# Designing a minibinder for a PadR protein

The target is the transcription regulator PadR N-terminal domain-containing protein.

Target sequence: MSNELIHNFLLGFIKLHILYHAQKEPIFGQEFKKELKRHGYDISFGTLYPIFHKLENKGYLKSKQENVNGKIRKYYSITKKGERLGDKWKMYTDNPDKLVLFDKF

Starting binder sequence: SDEEVIELGKYFGKSLRQAEKIKEVLGEEGLDDPEEMEKDIEELKALQEEIADEYLAGKSPNARKLYDEAYEEEAKKQ

Predicted starting complex, target first:
């Protein structure tokens, strides 16, 4: 009952949180997953990669490959469209790092 | 206590405000289905009321007023 509801809001929050984070620095999938876990959100790559792909498809992110310490790594940079949406989210939220949903109670 | 009732109202109001802003931002950009998000918000409201009713059971009518005022005030913040 409430697990599906919590999950739906979490997915919505993650979309906006990705844009908020990408405004500050490019996103690498593994490091972003670790950041979410530090905030208490343990999200699989099977959930995250479709979200990254959707945001790129809609023009909020663009991906690029880079050689980092001899390994090819994919990262996502924010676009101007993504910056606009991230700015709107920052304007509308008290705490862009935290989903406020029964976590205290 | 009155303080705990006010804290609950503020927390639930804050949660509703965030949920509605997520719906507004994502719905305007076509990133989520606005009808499904609206249903999720109505379900959130229903769950909040169920919890609040149980918590406030047996407390004075003033406790309900404190809860309602804190909830509405927090939910309406920009």
């Amino acid at each position: 009952m409430s697990n599906e509801l919590i999950h739906n809001f979490l997915l919505g929050f993650i979309k906006l949180h990705i844009l908020y984070h990408a405004q500050k620095e490019p996103i690498f999938g593994q490091e972003f997953k670790k950041e979410l876990k530090r905030h208490g959100y343990d999200i699989s790559f099977g959930t995250l990669y479709p979200i990254f792909h959707k945001l790129e498809n809609k023009g909020y992110l663009k991906s690029k490959q880079e050689n980092v310490n001899g390994k090819i790594r994919k990262y996502y940079s924010i676009t101007k469209k993504g910056e606009r949406l991230g700015d709107k989210w920052k304007m509308y939220t008290d705490n862009p790092d935290k989903l406020v949903l029964f976590d205290k109670f | 206590s009155d303080e705990e009732v006010i804290e609950l109202g503020k927390y639930f109001g804050k949660s509703l405000r965030q949920a509605e802003k997520i719906k507004e931002v994502l719905g305007e950009e076509g990133l989520d289905d606005p009808e499904e998000m609206e249903k999720d918000i109505e379900e959130l409201k229903a769950l909040q009321e169920e919890i609040a009713d149980e918590y406030l059971a047996g407390k004075s009518p003033n406790a309900r007023k404190l809860y309602d005022e804190a909830y509405e005030e927090e939910a309406k913040k920009q």

All structures and binding outcomes here come from computation rather than measurement.

1. What does E36->K, in the binder's second helix, do to the starting design? The candidate comes out ahead in the prediction. The glutamate has no lasting contact with the target, and the lysine only grazes target N8, so the contacts do little to explain the gain. This candidate becomes the reference, the best design so far, on which new mutations are made and judged.

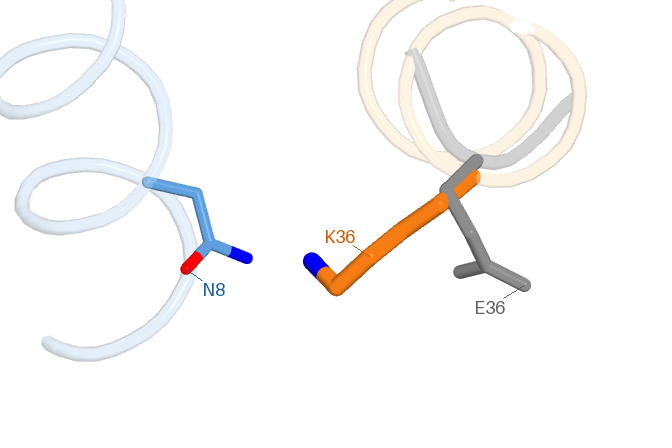
E36->K beside target N8, with the old side chain gray, the new one orange and the target residue blue. Only one of the repeated predictions is pictured each time, with dashes for its possible hydrogen bonds; the text counts only contacts that most of the models share.

2. How does K14->S, in the first helix, fare? Predicted affinity is about the same, and the reference stays. The lysine rests against target V100, which the shorter serine hardly reaches, suggesting that this contact contributes little.

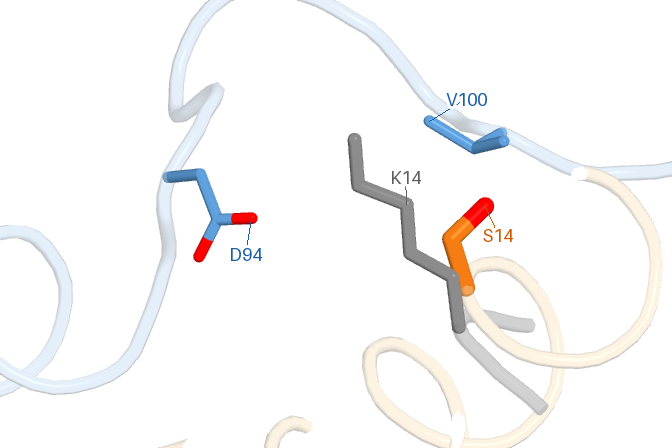
K14->S with target D94 and V100.

3. What follows from L44->M in the second helix? The candidate ranks lower, so leucine stays. Binder L44 lies against target F9 and F102, and its branched shape may suit those rings better than flexible methionine does. The mutant cannot be placed reliably on the target, leaving its contacts unknown.

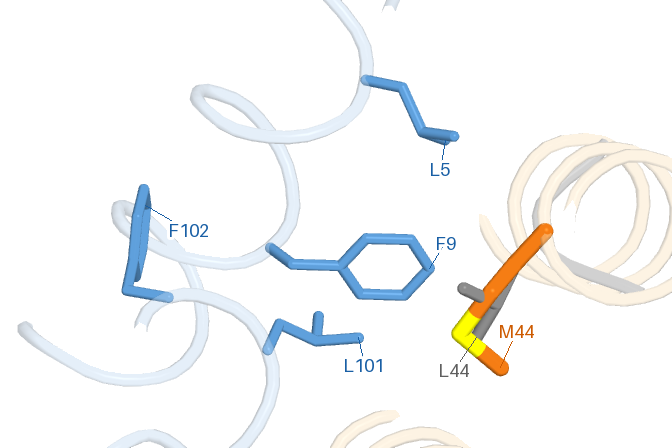
L44->M with target L5, F9, L101 and F102.

4. What about I41->P, one turn earlier? It is strongly disfavored by the calculation and is dropped. The isoleucine covers part of target F9, while the proline candidate has no dependable modelled position. Proline lacks the backbone NH that a helix uses for hydrogen bonding, so it may disturb both helix and contact.

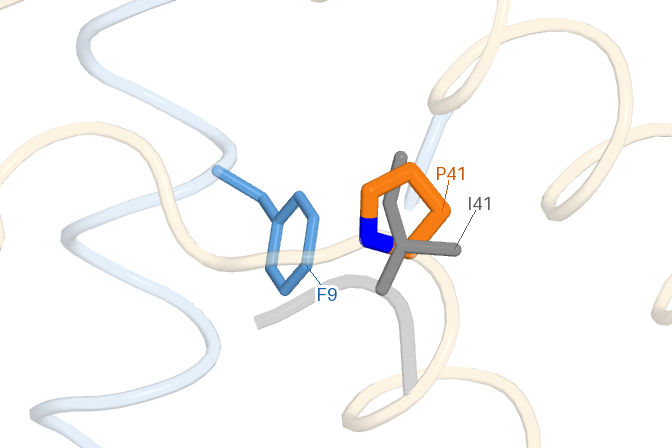
I41->P with target F9.

5. How do R17->P and L44->I, one in each helix, perform together? They come out behind in the prediction, and neither is kept. In the reference, binder R17 forms a salt bridge with target D94, and binder L44 meets target F9 and F102. The new complex is too uncertain to interpret. A lost charge pair, a distorted helix or altered branching could each be responsible.

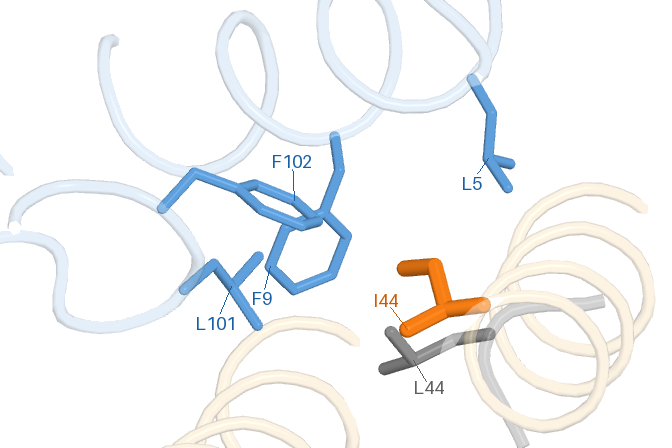
L44->I with target L5, F9, L101 and F102.

6. What does reversing a charge with K14->E do? The candidate ranks about level with the reference, which stands. Glutamate keeps the contact with target V100 and adds a hydrogen bond to target N95, while binder E74 no longer sits near the like charge of target D94. These apparently helpful changes make no clear difference.

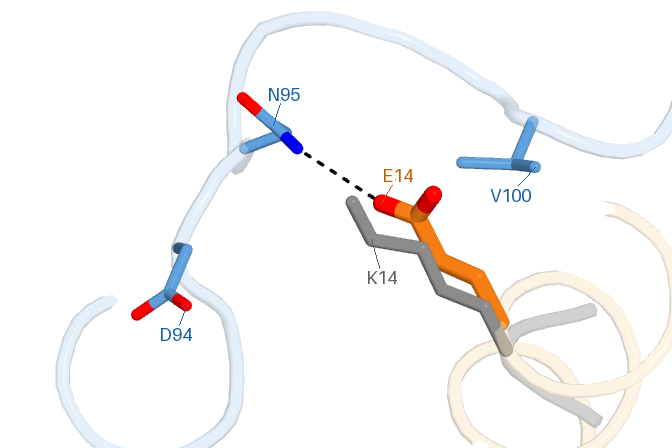
K14->E with target D94, N95 and V100.

7. Where does L8->Y, in the first helix, leave the design? Predicted affinity is higher, making this the new reference. The leucine touches target F105, whereas the tyrosine has no persistent target contact. Binder L47 now meets that phenylalanine, so the benefit may be indirect.

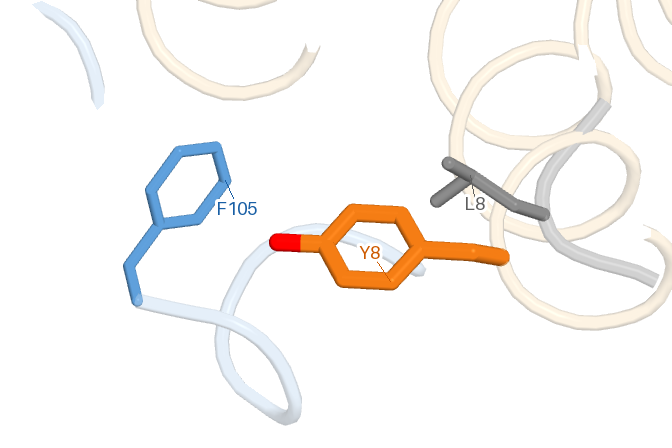
L8->Y with target F105.

8. What happens with L26->Y and E29->M, near the end of the first helix? The pair ranks far lower and is discarded. Binder L26 nestles against target G12, K15 and L16, while binder E29 hydrogen-bonds to target Y60 and touches L85. No trustworthy arrangement emerges for the candidate. Tyrosine may be too bulky, and methionine cannot reproduce glutamate's side-chain hydrogen bond, but their effects cannot be separated.

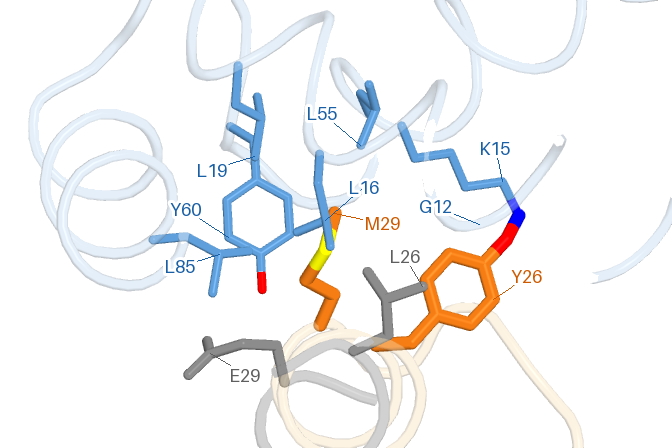
L26->Y and E29->M with target residues including G12, K15, L16, Y60 and L85.

9. How does the design respond to V25->I in the first helix and E43->K in the second? The calculation favors the pair, and both enter the reference. Position 25 keeps target L16, L85 and K88 but trades Y92 for W89, and position 43 still lies against target L5. Binder Q18 also gains target W89, while binder E24 loses target Y92 and binder Y11 loses its packing against target L101. Either the repacking or the charge reversal could account for the gain.

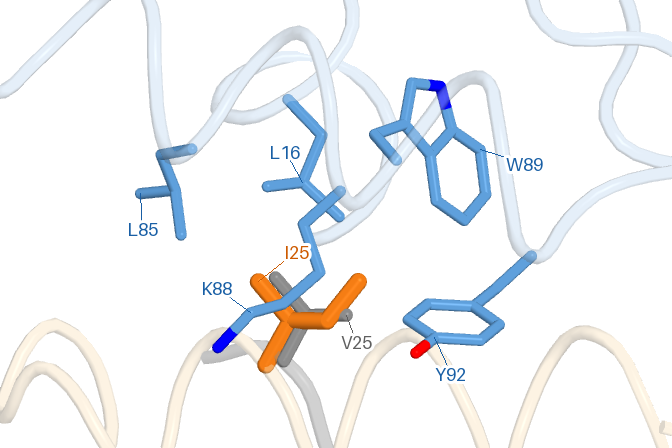
V25->I with target L16, L85, K88, W89 and Y92.

10. What comes of I22->M with the reversal I25->V, both in the first helix? This candidate ranks higher and takes over as the reference. Position 22 retains target F13 and W89 while exchanging G12 and L16 for F9 and L99. The restored valine touches target L85 and Y92, binder E24 regains target Y92, and binder Q18 adds a hydrogen bond to the backbone of target N95. Flexible methionine may fit this aromatic cluster well, though it is not tested alone.

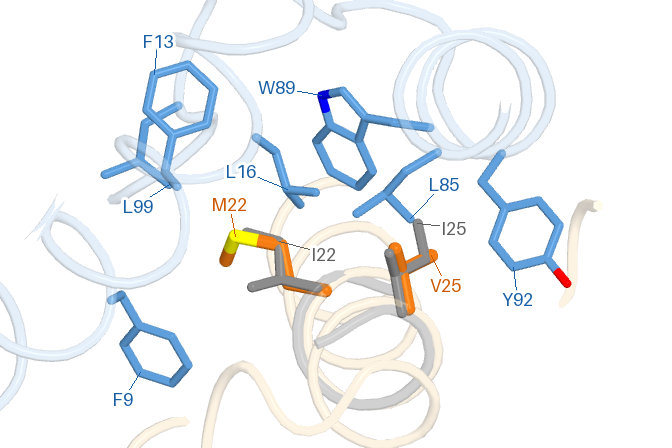
I22->M and I25->V with target F9, F13, L16, L85, W89, Y92 and L99.

11. What if K21->Q accompanies V25->I in the same helix? Predicted affinity is essentially unchanged, so neither is adopted. Glutamine preserves the lysine's contact with target Y92, hydrogen-bonds to that residue's backbone and reaches target T93. Isoleucine adds target K88 and W89. Binder E74 also approaches the like-charged target D94, which might offset the added contacts.

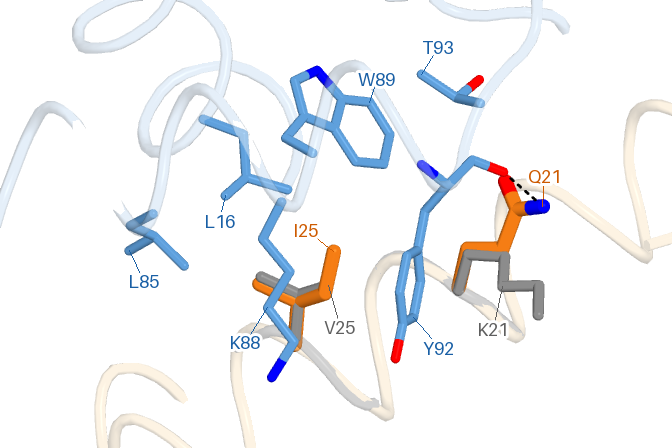
K21->Q and V25->I with target L16, L85, K88, W89, Y92 and T93.

12. How does K21->I compare? It roughly ties with the reference, which keeps its lysine. Isoleucine extends the contact from target Y92 to W89 and T93, and binder M22 picks up target L16. Against that, binder E24 loses target Y92 and binder E74 nears target D94, so gains and losses may cancel.

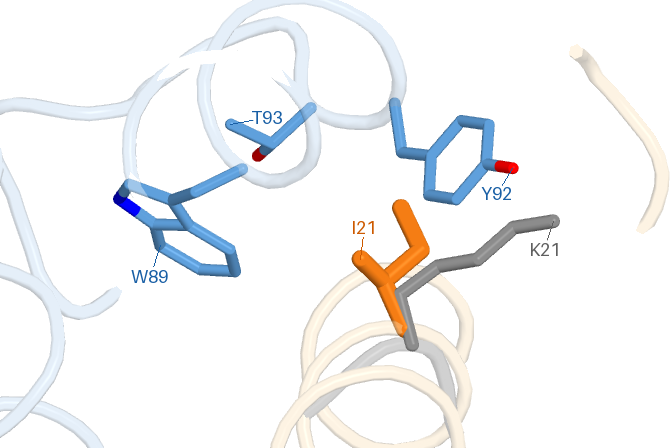
K21->I with target W89, Y92 and T93.

13. And K21->Q on its own? The ranking is about the same, and the reference holds. Glutamine hydrogen-bonds to target T93 and the backbone of target Y92. Elsewhere, binder E29 gains a salt bridge with target K88, while binder Q18 and V25 lose target W89 and L85, respectively. Position 21 appears tolerant, and comparison with candidate 11 suggests little preference between valine and isoleucine at 25.

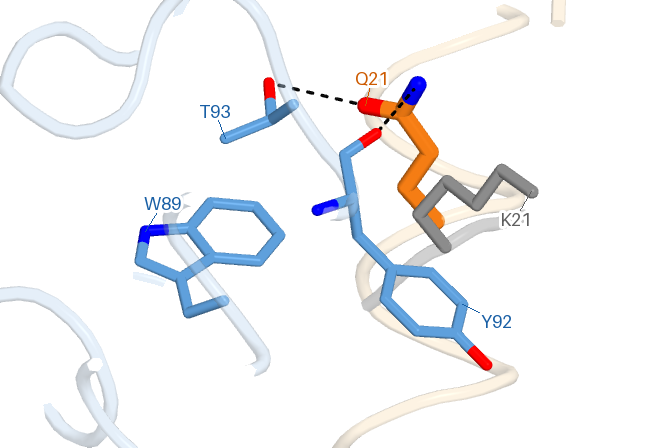
K21->Q with target W89, Y92 and T93.

14. What is the effect of E4->K in the first helix with Q48->M in the second? The pair comes out ahead in the prediction and is carried forward. Position 4 makes no sustained target contact before or after. Methionine 48, unlike the glutamine, settles against target F105, as binder L44 now does too. Binder S15 gains target L101 and gives up its hydrogen bond to the backbone of target V100, where binder Y11 forms one. Nonpolar cover for the phenylalanine is a plausible cause, though this pair alone cannot establish it.

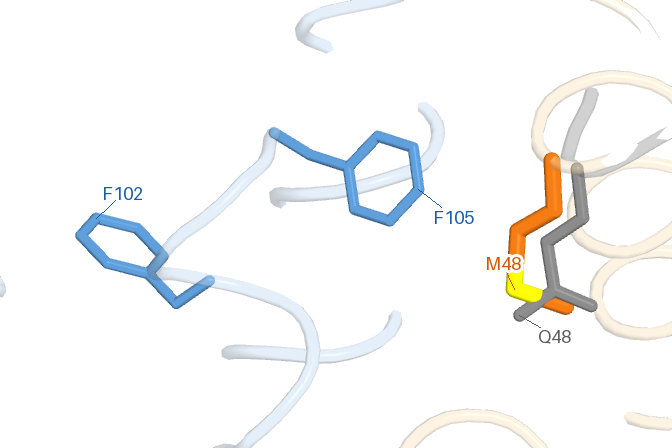
Q48->M with target F102 and F105.

15. What does M48->Q do with binder K4 left in place? Predicted affinity is lower, so methionine remains. Binder positions 44 and 48 both lose target F105, and binder S15 shifts from target L101 back to V100. This reversal isolates position 48 and supports crediting methionine for the preceding gain.

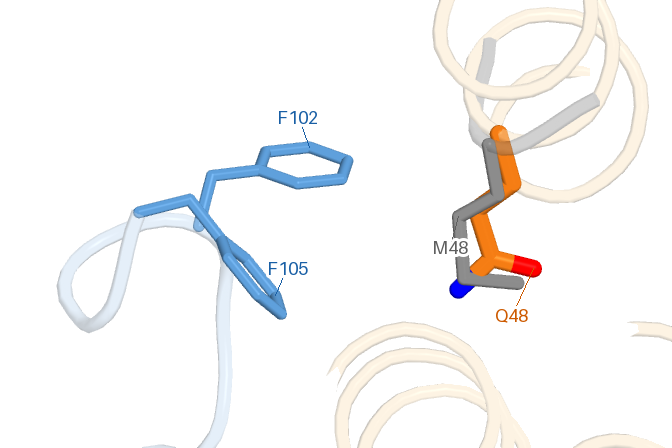
M48->Q with target F102 and F105.

16. Where do Y11->Q and S15->W, both in the first helix, place the candidate? It falls far behind in the prediction and is set aside. Binder Y11 lies along target V100, L101, D103 and K104 and hydrogen-bonds to their backbone, whereas glutamine merely touches L101. Tryptophan adds target F9 and V100 to the serine's contact, but binder F12 loses target F105. Removing the tyrosine's network is a likely cost, although crowding by tryptophan may also matter.

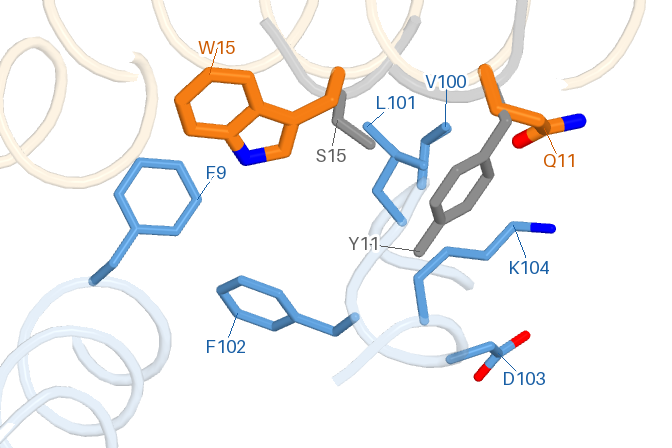
Y11->Q and S15->W with target F9 and V100 through K104.

17. How do Q18->F in the first helix and L47->I in the second turn out? They are disfavored by the calculation, leaving the reference unchanged. Phenylalanine contacts target W89, T93, L99 and L101 but cannot make the glutamine's hydrogen bonds to the backbone of target N95, K98 and V100. The leucine rests on target F105, while isoleucine only skims target S2, L5 and F105. Binder Y11 also rearranges its hydrogen bonds, and either mutation could underlie the decline.

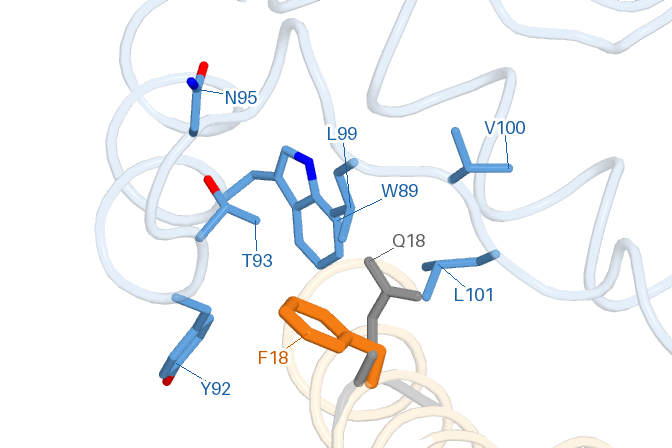
Q18->F with target residues including W89, T93, N95, L99, V100 and L101.

The best design overall is candidate 14, whose predicted affinity is far higher than that of the start and whose interface is modelled with confidence. It carries E4->K, L8->Y, I22->M, E36->K, E43->K and Q48->M.

Final binder sequence: SDEKVIEYGKYFGKSLRQAEKMKEVLGEEGLDDPEKMEKDIEKLKALMEEIADEYLAGKSPNARKLYDEAYEEEAKKQ

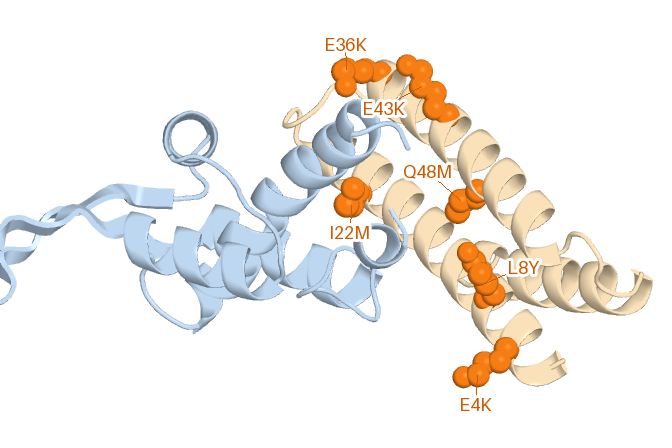
The final complex, with the target pale blue, the binder pale orange and side chains that differ from the start as orange spheres.

The predictions favor a binder that covers this target's nonpolar patches with side chains of suitable shape. Binder M22 sits among target F9, F13 and W89, and binder A19, I41 and L44 add cover for target F9. Valine or isoleucine at 25 meets target L85, and leucine at 26 fits beside target G12 and L16. Binder F12, L44, L47, M48 and I51 gather around target F105, with direct support for methionine over glutamine at 48.

The favored designs also hold the target's backbone through hydrogen bonds from binder Y11 and Q18. Binder E28 and D32 supply negative charges for target K88 and K15, and binder E29 hydrogen-bonds to target Y60, though none of these is tested alone. Binder Y8 and K36 are favored without substantial contact, while positions 14 and 21 tolerate every substitution tried.

The calculations argue against proline within the helices and against methionine at 44. They also disfavor the combinations that replace binder L44 or L47 with isoleucine, put large aromatics at 15 or 26, or remove the hydrogen-bonding side chains at 11, 18 or 29.